Side-chain substitutions in a minibinder against FlbY

The starting design was a 63-residue minibinder with two helices, the second of which lay across a largely helical surface of its target, the flagellar basal-body protein FlbY from Alphaproteobacteria. Every structure and binding outcome here was predicted by computer, and none was measured at the bench.

Target sequence, possibly a single domain of the protein: MTELAARNGAERAEALLRLTARLTELIRSETQMFQRRRPQDAVALQDEKSKLANIYRSEVARARSEPTRFAGAPAPLKNTLREATVSFHAALAENSRAVTAMKVITEGVVRAIAEEAERQRSTGHGYGPGAAQRPQQTRGLSIALNQTA

Starting binder sequence: NELERMMAEVKKKFAAREAAGEDVTDELLIEGFTVGGARLKENPRKQNEMLEKALGVKPATIQ

Near the beginning of helix 2, the binder's Phe33 sat among the target's Leu16, Val60, Phe70 and Leu81, with binder Leu29 and Ile30 packed nearby. Midway along, binder Leu40 met target Ala53, Tyr56 and Phe88. Toward the far end, binder Gln47 hydrogen-bonded to a polar cluster, and binder Met50 lay against target Phe34, Met102 and Lys103. Salt bridges joined the binder's Asp26, Glu49 and Lys53 to the target's Lys78, Lys103 and Glu107, respectively. From helix 1, Leu3 and Met7 both reached the target's His89.

1. With Ile62Leu in place, the binder was predicted to roughly match the starting design, which was kept. Ile62, in the binder's C-terminal tail, had rested against the target's Gln46, whereas the leucine found no lasting partner. Elsewhere, binder Leu28 picked up target Arg82. Either the tail contact was worth little or the new one made up for it.

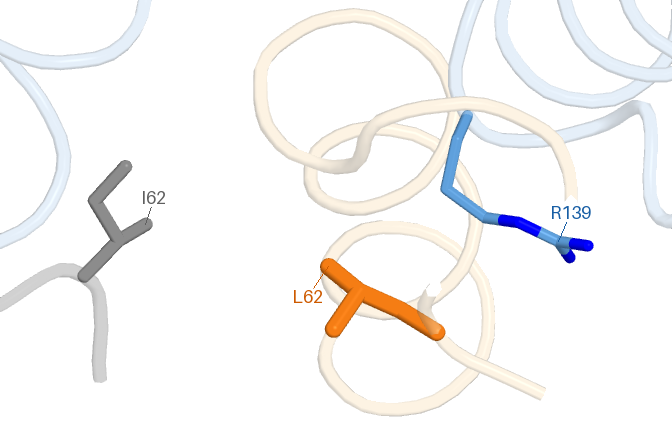
Ile62Leu near target Arg139, with the earlier binder superposed on the new pose, the old side chain in gray, the new one in orange and the target in blue. Only one of the repeated predictions is pictured each time, with dashes for its possible hydrogen bonds; some don't hold up in repeat predictions, and the text doesn't count them.

2. Leu29Pro greatly destabilized the modelled complex and was dropped. The leucine, early in helix 2, had packed against the target's Lys78, Leu81 and Arg82. The mutant could not be placed reliably on the target, so there were no new contacts to read. Proline lacks the amide hydrogen that a helix needs, and it probably distorted this turn as well as removing the leucine's packing.

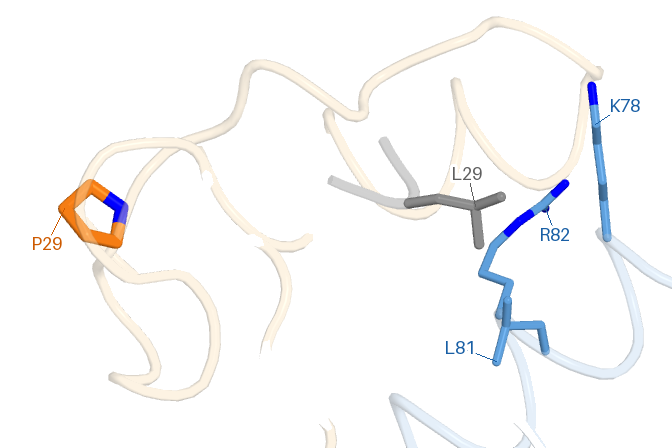
Leu29Pro superposed on the earlier design's pose, with target Lys78, Leu81 and Arg82.

3. The substitutions Asp23Glu and Gln47Glu came together, and the predicted hold on the target became much tighter, making this the best design so far. In the loop between the binder's helices, Asp23 had had no regular partner, while the longer Glu23 reached target Ala75. In helix 2, Glu47 kept the glutamine's packing against target Phe34 and Val99 and its hydrogen bond to target Gln46. It formed a salt bridge with the target's Lys49, but also brought a negative charge close to the target's Glu30.

The surrounding contacts shifted too. Binder Phe14 settled against target Arg82 and Val86, binder Val24 took over from Thr25 at target Lys78, and binder Leu3 left the interface. This mutant alone could not say which substitution was responsible.

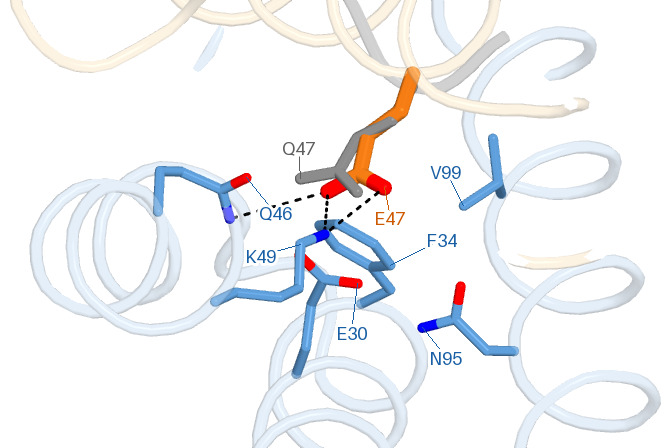
Gln47Glu among target Glu30, Phe34, Gln46, Lys49, Asn95 and Val99.

4. Swapping in Glu23Leu gave a weaker predicted binder than the best design so far, so Glu23 stayed. Both side chains lay against the target's Ala75, and the contacts did not explain the loss. One possibility is that this loop position suits a side chain that is both long and comfortable in water, since aspartate is shorter and leucine is nonpolar.

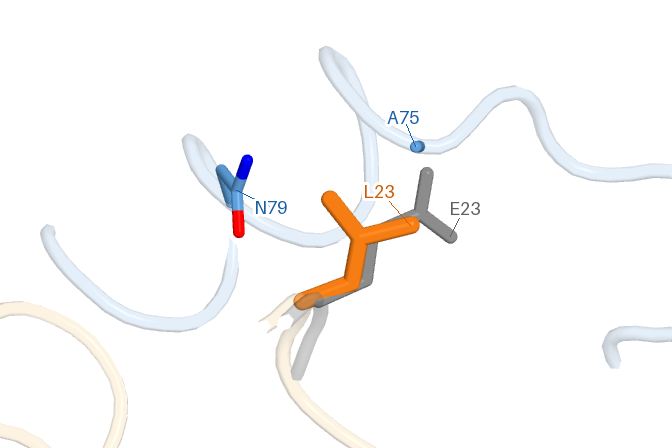
Glu23Leu beside target Ala75 and Asn79.

5. The computed effect of Lys53Glu on binding was essentially nil, and the lysine was retained. Late in helix 2, Lys53 had formed a salt bridge with the target's Glu107. The glutamate put like charges together there, although it packed against target Thr106. Binder Asn43 also gained a hydrogen bond to the backbone of target Leu92, and binder Ile62 touched target Ser50. Tolerance of a charge reversal suggested that the salt bridge mattered little, though the new contacts may have offset some cost.

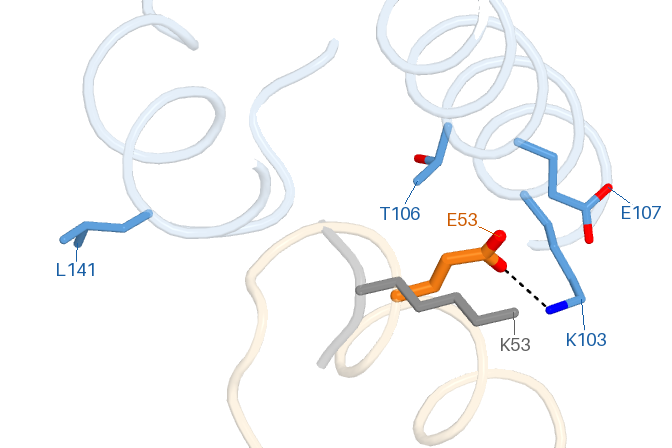
Lys53Glu with target Lys103, Thr106, Glu107 and Leu141.

6. Against the target, the Phe14Glu mutant was predicted to perform far worse than the best design so far, and it was set aside. The ring, projecting from helix 1, had covered the target's Arg82 and Val86. Glutamate stayed against that arginine and even made a salt bridge with it, but lost the valine. Binder Met7 also came away from target His89, and packing shifted around binder Val24 and Leu29. An ion pair was apparently a poor trade for a well-fitted nonpolar surface.

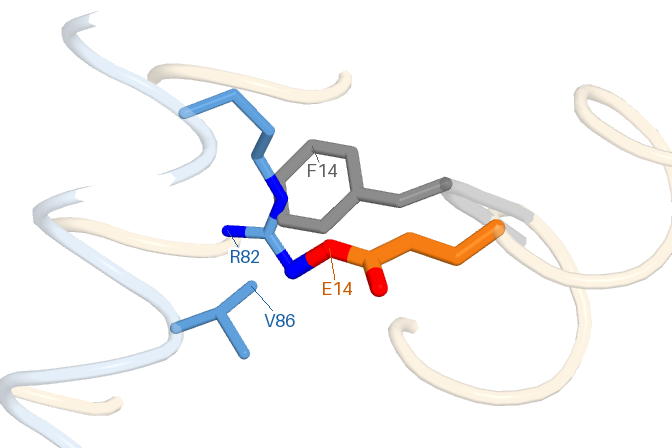
Phe14Glu next to target Arg82 and Val86.

7. With Leu40Met in place, the binder came out about level with the best design so far in predicted binding, and Leu40 was kept. From the middle of helix 2, the leucine had contacted the target's Ala53, Tyr56, Phe88 and Leu92. Methionine held all of these and extended to target Leu23. The patch seemed to accept either hydrophobic side chain, and the extra reach may have been cancelled by the cost of ordering a more flexible one.

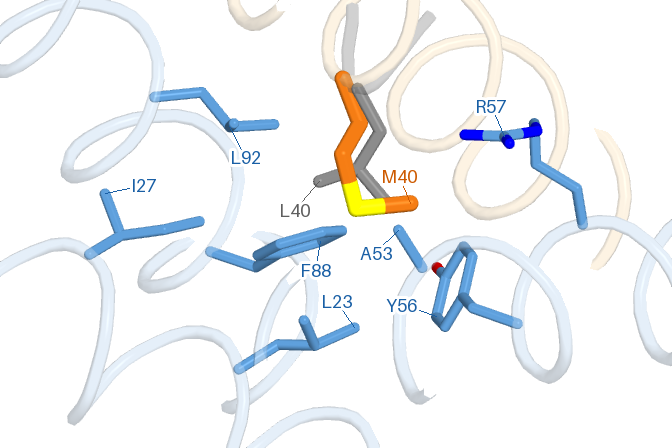
Leu40Met among target Leu23, Ile27, Ala53, Tyr56, Arg57, Phe88 and Leu92.

8. Ile62Gln left the stability of the modelled complex about unchanged and was not carried forward. In the best design so far, Ile62 had no persistent contact with the target, and the glutamine made none either. Exchanging a nonpolar side chain for a polar one presumably mattered little because neither was engaged.

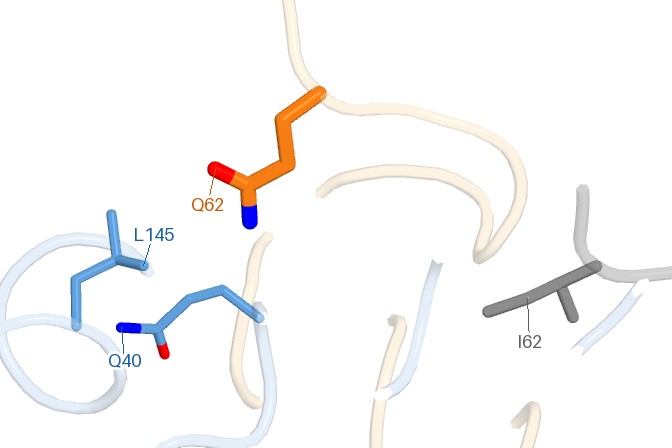
Ile62Gln with target Gln40 and Leu145, the earlier binder superposed on the new pose.

9. The substitution Ile62Val made the predicted hold neither appreciably tighter nor looser, so the isoleucine again remained. Where it had been free of the target, the valine just grazed the target's Val43. With leucine, glutamine and valine all behaving much like isoleucine, this tail side chain appeared to contribute little.

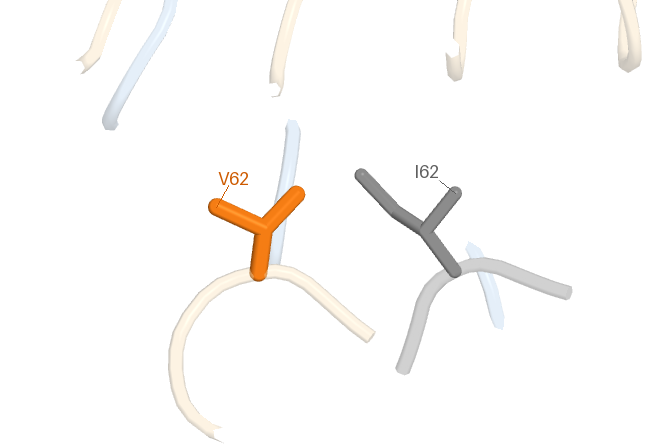
Ile62Val with the earlier binder superposed on the new pose and no target residue near enough to draw.

10. Introducing Lys11Tyr weakened predicted binding, and the mutant was dropped. Lys11, in helix 1, had only brushed the target's Val86. The tyrosine packed against target Val86 and His89 and hydrogen-bonded to the target backbone at Val86 and Ala90. These richer contacts did not account for the result. The bulky ring or the lost positive charge may have carried a cost that they did not reveal.

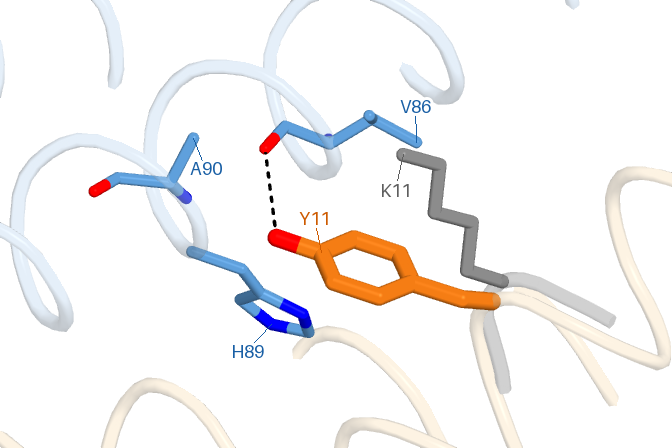
Lys11Tyr beside target Val86, His89 and Ala90.

11. The joint effect of Phe14Arg and Gln63His on computed binding was strongly unfavorable, and neither was kept. Beforehand, binder Phe14 had lain against target Arg82 and Val86, while Gln63, at the binder's C terminus, had no stable contact. The mutant gave no trustworthy pose. Replacing the ring with a positive charge beside the target's arginine was a plausible cause, given the Phe14Glu result, but a contribution from His63 could not be excluded.

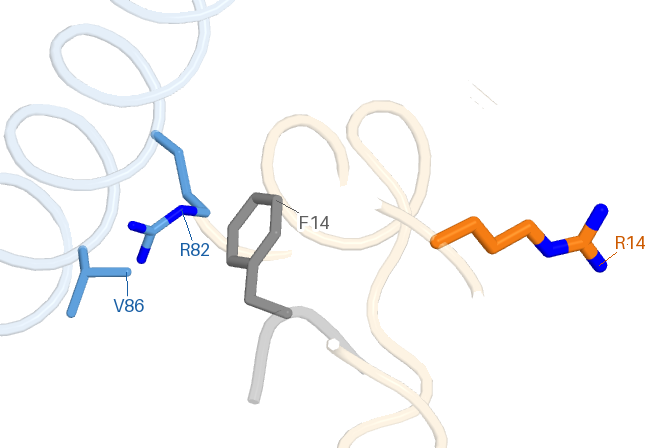
Phe14Arg superposed on the earlier design's pose, with target Arg82 and Val86.

12. The double mutant Met7Thr and Val10Ser fared far worse in the prediction than the best design so far and was discarded. On helix 1, Met7 had packed against the target's His89 and Val10 had lightly touched it, but neither replacement held a contact. Binder Arg39 also lost its hydrogen bond to target Ser96, while binder Val24 and Leu29 gained some packing. Small polar residues probably left the histidine less covered and may have weakened helix 1 itself, though the two substitutions were not tested apart.

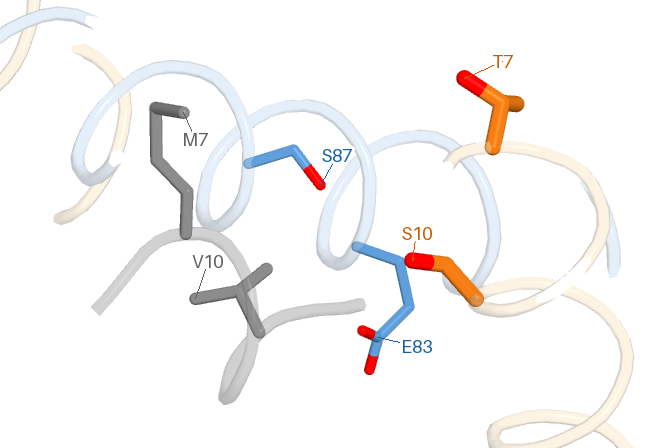
Met7Thr and Val10Ser with target Glu83 and Ser87, the earlier binder superposed on the new pose.

13. With Arg39Val in place, the binder was predicted to outperform the best design so far, and it took over that role. Arg39, in the middle of helix 2, had leaned on the target's Leu92 and hydrogen-bonded to its Ser96. Valine kept only the leucine contact. The hydrogen bond was evidently dispensable, and a compact nonpolar group may cover that leucine more cheaply than a long, charged side chain that must be ordered and partly stripped of water.

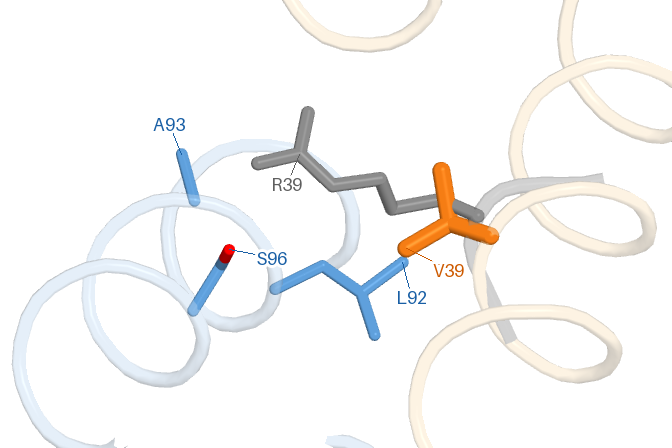
Arg39Val with target Leu92, Ala93 and Ser96.

14. Phe14Trp severely destabilized the predicted complex, so the phenylalanine stayed. Tryptophan preserved the packing against target Arg82 and Val86 and added target Thr85, but binder Val24 lost its contact with target Lys78. That exchange hardly explained so large a drop, although the bigger ring may have disturbed the seating of helix 1 and the adjoining loop. Aromatic character alone was not enough here, and size and shape seemed to count as well.

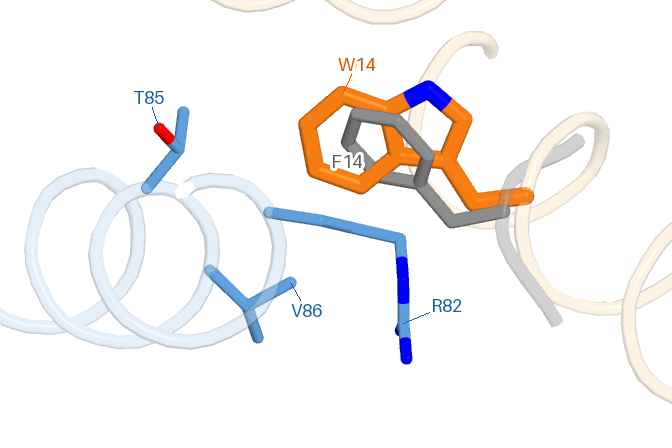
Phe14Trp against target Arg82, Thr85 and Val86.

15. The substitution Pro44Gln tightened the predicted hold on the target, and this mutant became the best design so far. Pro44 had sat within helix 2 without engaging the target, and the glutamine only skimmed the target's Ser50, Ala53 and Arg57. Next door, binder Asn43 gained a hydrogen bond to the backbone of target Leu92 and packed against target Ser96, while binder Leu40 exchanged target Tyr56 for Leu92. The benefit probably came less from the glutamine's own contacts than from relieving the helix of a proline and letting its neighbors settle.

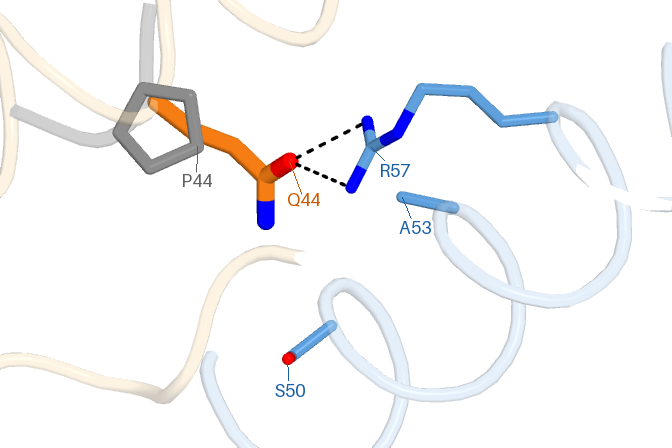
Pro44Gln near target Ser50, Ala53 and Arg57.

16. The Glu47Gln mutant performed on par with the best design so far in predicted binding, and Glu47 was retained. Restoring the glutamine replaced the salt bridge to target Lys49 and the like-charge approach to target Glu30 with hydrogen bonds to both. Its other contacts persisted, though binder Leu51 lost touch with target Gln46. The glutamate's attraction and repulsion may roughly have balanced. This pointed toward Asp23Glu as the main source of the gain in the third mutant, but only indirectly, because positions 39 and 44 had changed in the meantime.

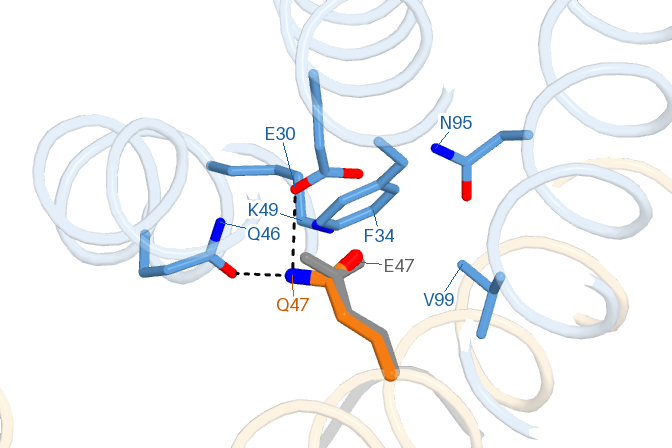
Glu47Gln among target Glu30, Phe34, Gln46, Lys49, Asn95 and Val99.

The best design overall was the fifteenth mutant, which carried Asp23Glu, Arg39Val, Pro44Gln and Gln47Glu. It was predicted to bind far better than the starting design, and its interface was modelled with confidence.

Final binder sequence: NELERMMAEVKKKFAAREAAGEEVTDELLIEGFTVGGAVLKENQRKENEMLEKALGVKPATIQ

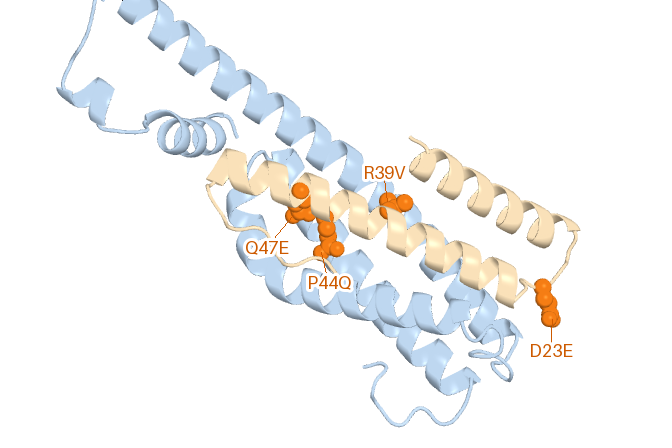
The whole final complex, with the target in pale blue, the binder in pale orange and the side chains that differ from the start as orange spheres.

Taken together, the predictions favored a binder that laid a proline-free helix 2 along FlbY. Adding a proline at position 29 was very costly, and replacing the one at 44 helped. The helix presented a nonpolar face of Leu29, Ile30, Phe33, Leu40, Met50, Leu51 and Leu55, although most of these were never varied and their importance was inferred from contacts. Position 40 took leucine or methionine, position 39 preferred valine to arginine, and position 47 met the target's polar cluster about equally well with glutamate or glutamine.

Outside that helix, the predictions favored phenylalanine at binder position 14, over the target's Arg82 and Val86, and the nonpolar binder pair Met7 and Val10 at the target's His89. Glutamate was the best-supported choice at loop position 23, whereas the charge at 53 and the side chain at 62 made little difference. Besides helical prolines, the things to avoid were a charged or larger residue at 14, small polar residues at 7 and 10 together, tyrosine at 11 and leucine at 23. Several of these added a salt bridge, hydrogen bonds or packing and still lowered predicted binding, so an extra contact was not by itself a reason to prefer a side chain.